# Designing a minibinder for a coenzyme Q-binding START domain

The target is the coenzyme Q-binding protein COQ10 START domain-containing protein from a Gammaproteobacteria bacterium.

Target sequence: MLAIIERIIEVETSAEKLYEVVSDIDSYPSFLTWCESSKILSKEGHLVTASLTINILGFKSTITTLNKLYRPKKIEISLQEGPFKSFKGTWNFEVITSEKTCVRYTMEYQIANPITDFMLKQNLSPFIDQFVGDFTKNFKER

Starting binder: MSKKEAYAEAYSDGSPEGLSELQVILGALAFQVKNGPEEERKKYEELLKDFQEVFEEVKKKLQ

Predicted complex (target, then binder):
């Protein structure tokens, strides 16, 4: 069964600025405490493949993301491999004014194993809250 | 059978996805320990320890 997590935040900056912050994957380790390292593996048009190493209290994992970039209003993220039966993350930057943007992050996923599904439904939302906050609260400092 | 043994059995079907699923669970629980509510920290520390043991048991079974 498809699980959906969605966060909607109004941010006092332009859609272009937010898009630039979220799409700058090489900068992730400098401001995301959960991201130990990042590496761009390839760029082909609007498609960027990247490797991220996540480290939380010594629990490490490395993921490979495919990022479809639609400047300045959307970034779609899928995982090349991993435990998800399906995964899609989407950033939407909807213009309210030239200095105010409605940011919508949607994460859709399926997990086949019911134990894993239950554990993520119980524990993933706080990480997603911080994930969205890390990109939207630090834009003025960049 | 203990709860941990039942969990290890559920992830031990010979598929590499089992360890990857456990790694995601460990990361989410580690996040809760580091950044979650202080009054729930002991609960998450215990869950993290339990799933770490499950991870090691599954890893041993898949060798």

Every structure and outcome here is a computational prediction, not a laboratory measurement.

## The middle of helix 2

The first variant makes Ala28→Leu in the binder's helix 2, where alanine only grazes target Leu120 and Asn123. Predicted affinity increases, and this becomes the running best. Leucine rests against both residues and reaches target Leu124 and Phe127. It probably fills a hydrophobic space that alanine leaves open.

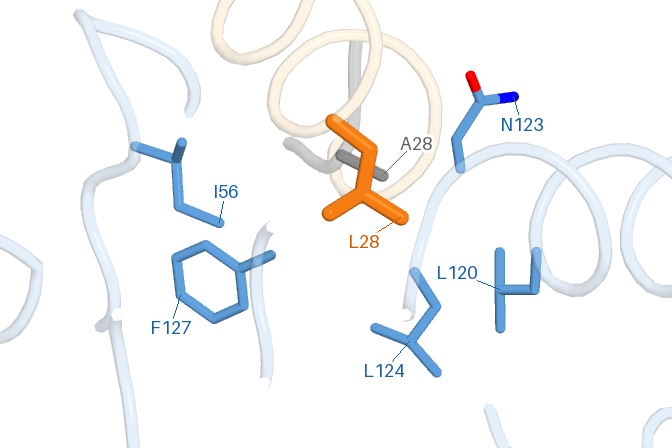
Ala28→Leu beside target Leu120, Asn123, Leu124 and Phe127, with the old side chain gray, the new one orange and target residues blue. Throughout, dashed lines are the polar contacts of just the one model drawn; the discussion ignores those that don't recur across predictions.

Next comes Val24→Phe, replacing a binder valine that touches target Pro83. The predicted loss is large. The ring reaches target Ile56, Pro83, Phe84, Leu120 and Leu124, while binder Leu28 loses Leu120. The ring may disturb its neighbor's fit in this setting, so more contacts need not mean a better interface.

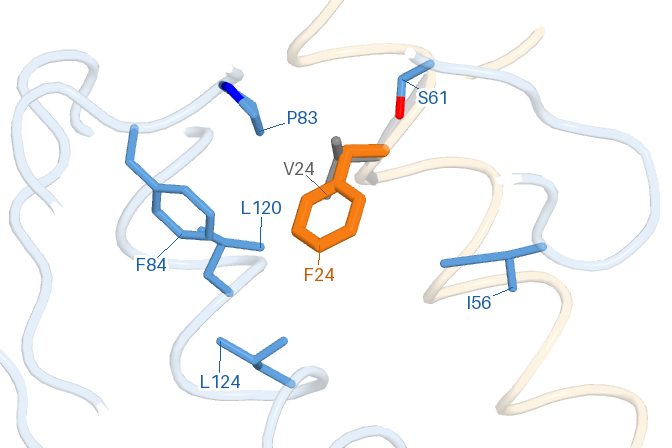
Val24→Phe with target Ile56, Pro83, Phe84, Leu120 and Leu124.

Val24→Ala, Phe31→Pro and Leu48→Ile arrive together. Binder Val24 meets target Pro83, Phe31 lies against Pro126, Phe127 and Gln130, and Leu48 touches Phe59. The variant comes out far behind in the prediction. Ala24 keeps Pro83, but Pro31 has no lasting contact and Ile48 merely brushes target Leu57. Proline is a likely culprit, since it removes an aromatic ring and disrupts helical hydrogen bonding, though it is not tested alone.

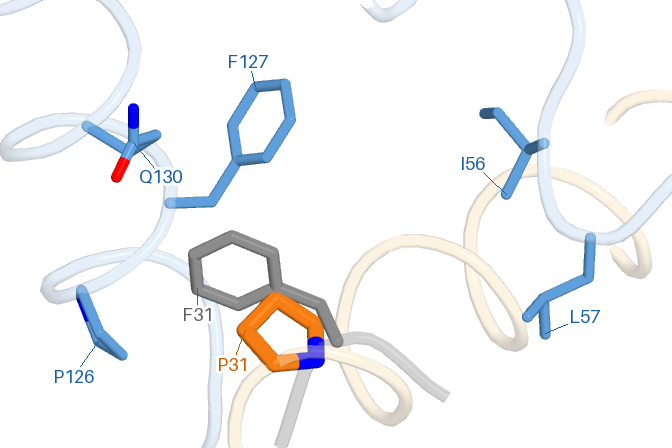
Phe31→Pro near target Pro126, Phe127 and Gln130.

Leu28→Arg changes the binder leucine nestled among target Leu120, Asn123, Leu124 and Phe127. This is expected to reduce affinity sharply. The binder can no longer be placed reliably, plausibly because burying a charge among mostly nonpolar side chains is costly.

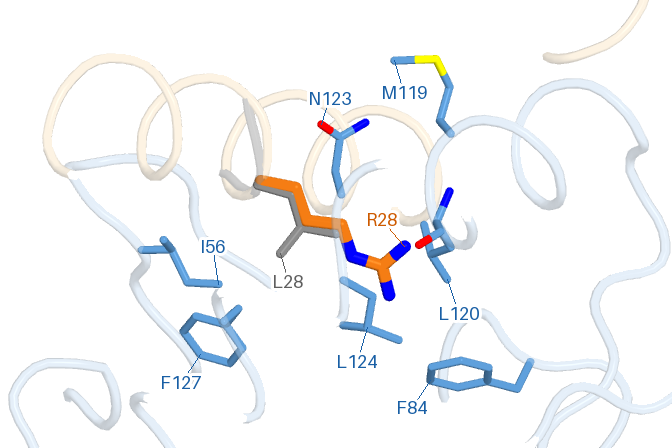
Leu28→Arg, overlaid on the earlier design's pose, with target Leu120, Asn123, Leu124 and Phe127.

Ile25→Val shortens a binder side chain that contacts target Thr116 and Met119. Predicted affinity is essentially unchanged, and the running best keeps isoleucine. Valine holds both contacts, suggesting that the extra carbon contributes little.

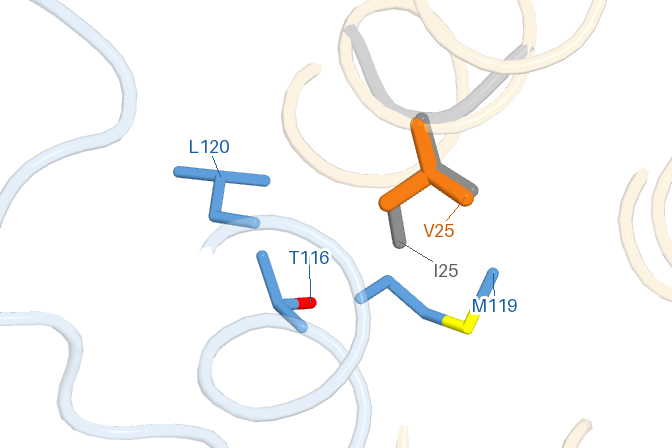
Ile25→Val beside target Thr116 and Met119.

## The surface facing the target's strands

The next variant pairs Ala10→Gly with Gly27→Phe. Binder Ala10, in helix 1, lightly touches target Asn113 and Ile115, while Gly27, in helix 2, skims Ile56 and Phe59. The pair is predicted to strengthen binding, and both mutations enter the running best. The Gly10 backbone hydrogen-bonds to Asn113, and Phe27 spans target Ile54, Asn55, Ile56 and Phe127. Binder Ala30 and Phe31 also regain contact with Ile56. Filling the space beside a glycine is an appealing explanation, but neither mutation can take sole credit.

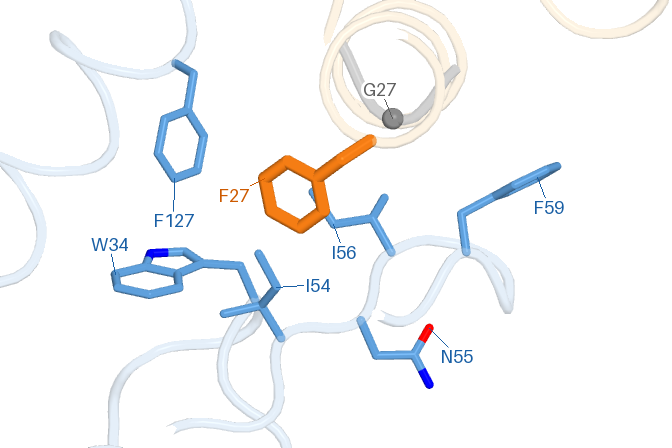
Gly27→Phe among target Ile54, Asn55, Ile56 and Phe127.

Glu21→Gln, Phe27→Ile and Leu48→Ala follow. Binder Glu21 touches target Pro83 and hydrogen-bonds to Thr116, Phe27 bridges the Ile54–Ile56 strand and Phe127, and Leu48 meets Phe59. The prediction is about level, so none is kept. Gln21 preserves its contacts and adds a hydrogen bond to the Pro83 backbone. Ile27 lies against target Ile54, Ile56, Phe59 and Ser61, while Ala48 loses contact. Each change may be tolerated, or gains may offset losses.

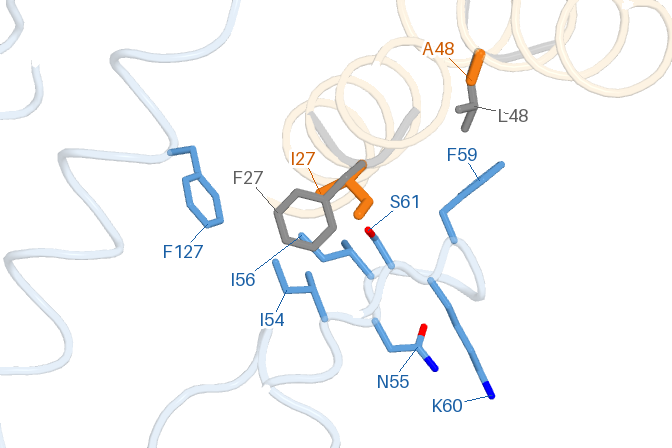
Phe27→Ile and Leu48→Ala with target Ile54, Ile56, Phe59, Ser61 and Phe127.

Another variant combines Leu26→Tyr, Tyr44→Thr and Leu48→Ala. Binder Leu26 and Leu48 both lean on target Phe59, and Tyr44, in helix 3, just reaches Asn123. Predicted affinity decreases. Tyr26 retains Phe59, but Thr44 and Ala48 have no stable contacts, and binder Ala30 loses Phe59. Looser packing around that ring may contribute, although Ala48 also appears in the preceding, neutral variant.

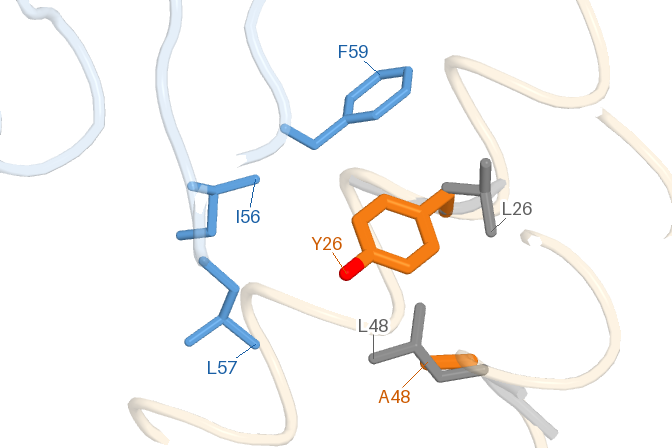
Leu26→Tyr and Leu48→Ala near target Ile56, Leu57 and Phe59.

## Around target Thr116 and Pro83

Ile25→Asn puts an amide where the binder's isoleucine rests on target Thr116 and Met119. The variant falls far behind in the prediction, even though asparagine keeps both contacts and adds a hydrogen bond to Thr116. Since valine is tolerated here, the position probably needs a nonpolar group. A hydrogen bond may not repay the cost of stripping water from an amide.

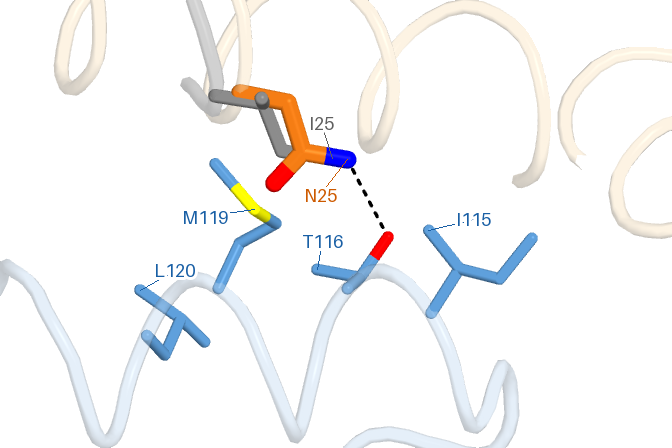
Ile25→Asn beside target Thr116 and Met119.

Glu17→Gln is tried with Val24→Phe. Binder Glu17 has no persistent target contact, and Val24 now touches Pro83 and Leu120. There is no clear predicted gain or loss, and the running best stands. Gln17 hydrogen-bonds to the backbone of target Gly82 and Pro83, while Phe24 meets Ile54, Pro83, Phe84, Leu120 and Leu124. Binder Ser20 loses Pro83, which may offset some of the added contact.

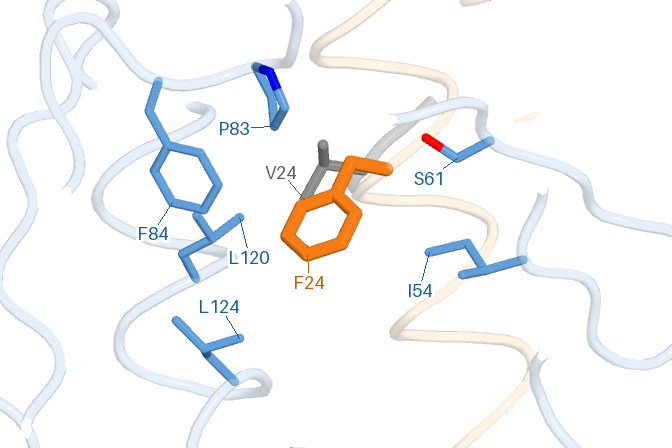
Val24→Phe with target Ile54, Pro83, Phe84, Leu120 and Leu124.

Val24→Phe is then made alone, again replacing the valine against target Pro83 and Leu120. Predicted affinity holds about steady, and the mutation is not adopted. The ring makes the same contacts, so Gln17 seems to add little. The earlier large predicted loss occurred before the binder had Gly10 and Phe27. With them, the ring meets target Ile54 instead of Ile56, and Leu28 keeps Leu120. A mutation's effect can depend on its neighbors.

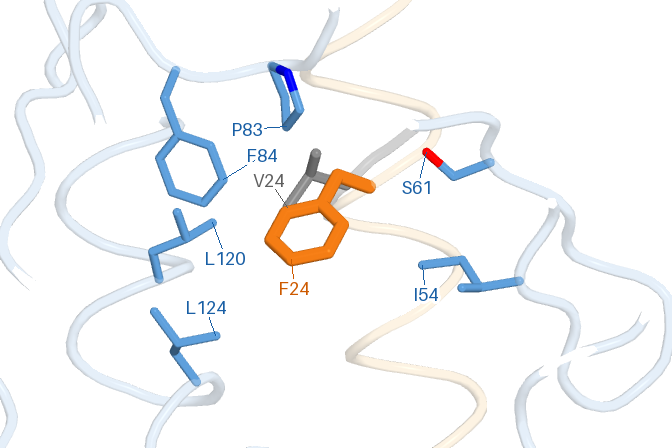
Val24→Phe as a single mutation, near target Ile54, Pro83, Phe84 and Leu124.

Tyr11→Phe, Glu21→Ala and Val24→Thr come next. Binder Tyr11 lies against target Asn113 and Ile115 and hydrogen-bonds to both the backbone and side chain of Thr116. Glu21 also bonds to Thr116 and touches Pro83, while Val24 meets Pro83 and Leu120. The combination is predicted to weaken binding. Phe11 and Ala21 keep some packing but lose the hydrogen bonds, and Thr24 loses Leu120. The missing bonds to Thr116 are a plausible cause, though the effects cannot be separated.

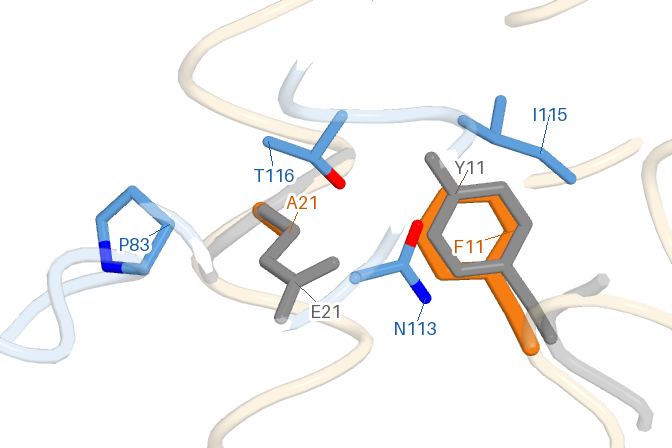
Tyr11→Phe and Glu21→Ala around target Pro83, Asn113, Ile115 and Thr116.

## The nonpolar face of helix 2

Leu28→Lys revisits the binder position surrounded by target Leu120, Asn123, Leu124 and Phe127. Predicted affinity drops steeply. As with arginine, no trustworthy binding arrangement emerges, which supports the inference that this site resists a buried positive charge.

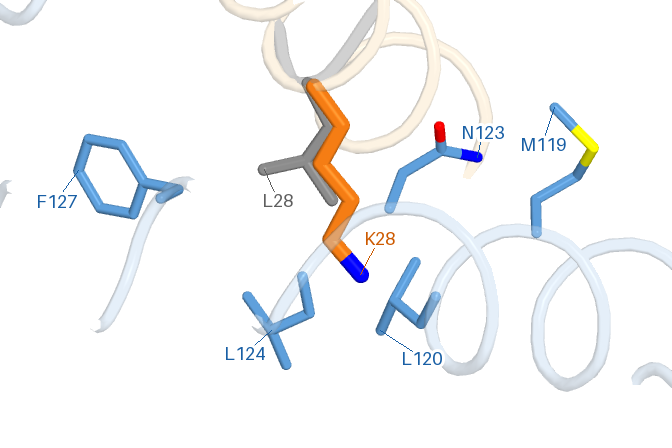
Leu28→Lys, superimposed on the earlier design's pose, with target Leu120, Asn123, Leu124 and Phe127.

Leu26→Arg, Phe27→Leu and Leu29→His alter a short stretch of the binder. Leu26 touches target Phe59, Phe27 covers Ile54, Asn55, Ile56 and Phe127, and Leu29 meets Met119. The result is a large predicted loss. The complex is too uncertain for its contacts to be read. Because Ile27 appears in a neutral variant, the polar replacements at 26 and 29 are more suspect than Leu27.

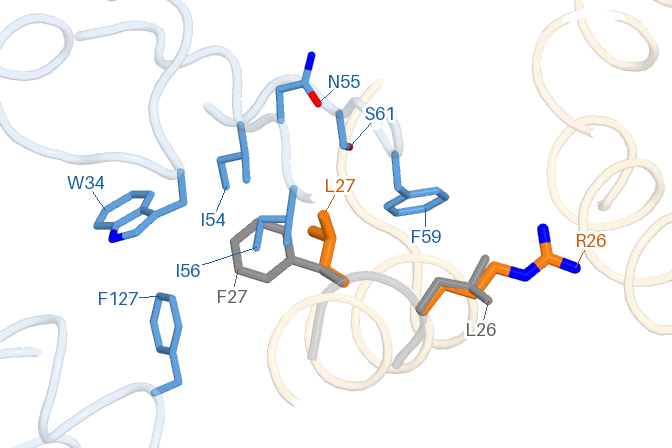
Phe27→Leu and Leu26→Arg near target Ile54, Ile56, Phe59 and Phe127.

## Helix 1 and the interface rim

Tyr11→Phe now accompanies Val33→Ile and Val54→Ile. Binder Tyr11 has its contacts with target Asn113, Ile115 and Thr116, Val33 touches Leu57, and Val54 has no regular target partner. This variant comes out behind in the prediction. Both isoleucines behave like the valines they replace, whereas Phe11 again loses the hydrogen bonds to Thr116. That shared loss points toward the tyrosine hydroxyl, without isolating it.

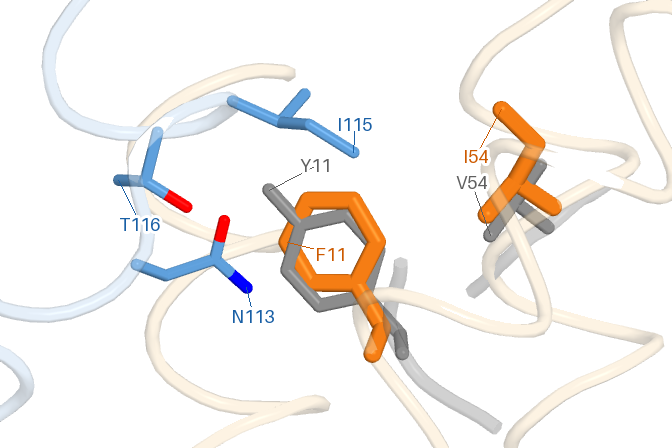
Tyr11→Phe and Val54→Ile, shown with target Asn113, Ile115 and Thr116.

Gly14→Ala joins Glu17→Gln and Val24→Phe. Binder Gly14, in the loop after helix 1, and Glu17 make no sustained target contact, while Val24 touches Pro83 and Leu120. The trio is expected to enhance affinity and becomes the running best. Gln17 hydrogen-bonds to the Pro83 backbone, Phe24 again reaches target Ile54, Pro83, Phe84, Leu120 and Leu124, and binder Phe27 gains target Trp34. Only Ala14 distinguishes this variant from the earlier neutral pair, yet it stays clear of the target. Contacts do not explain the difference; alanine might stiffen the loop.

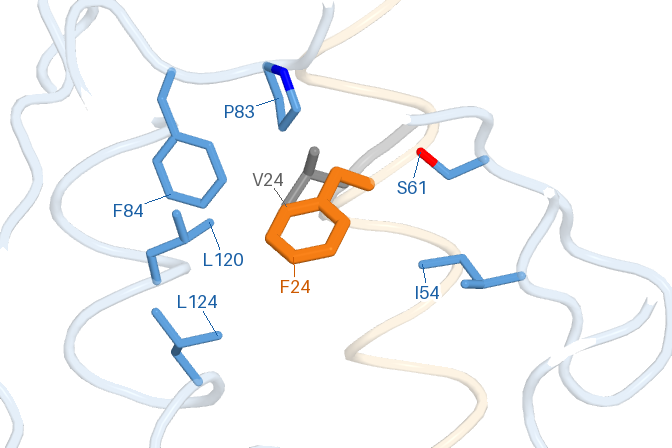
Val24→Phe amid target Ile54, Pro83, Phe84, Leu120 and Leu124.

## What the target wants

The best design overall carries Ala10→Gly, Gly14→Ala, Glu17→Gln, Val24→Phe, Gly27→Phe and Ala28→Leu. It comes out far ahead of the starting binder in the prediction, with a confidently modelled interface.

Final binder: MSKKEAYAEGYSDASPQGLSELQFILFLLAFQVKNGPEEERKKYEELLKDFQEVFEEVKKKLQ

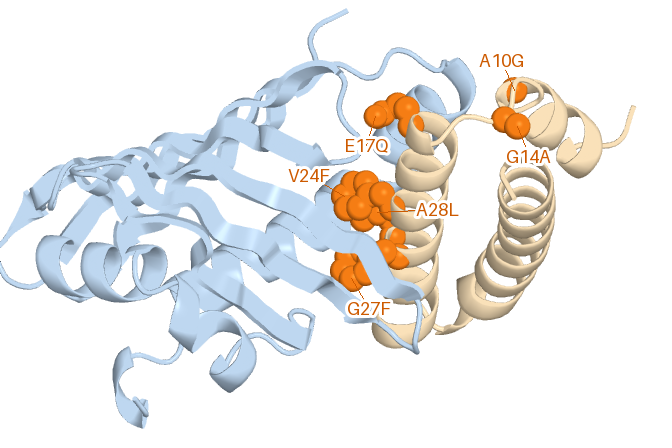
The final complex, with the target pale blue, the binder pale orange and side chains that differ from the start as orange spheres.

The predictions favor a nonpolar face on the binder's helix 2. Position 28 suits leucine, set against target Leu120, Leu124 and Phe127, and position 25 suits isoleucine or valine beside Met119. Position 27 accommodates a large hydrophobic side chain against the target's Ile54–Ile56 strand. Binder Phe31, Leu26 and Leu29 are best retained, though the evidence comes from combined mutations. Phe24 is favored only in company, with Gly10, Ala14, Gln17 and Phe27 also present.

At the rim, the predictions favor hydrogen bonds to target Thr116, from tyrosine at binder position 11 and glutamate or glutamine at 21. They argue against a positive charge at 28, asparagine at 25 and Phe24 in a binder that still has Ala10 and Gly27. More tentatively, they discourage proline at 31 and polar side chains at 26 and 29.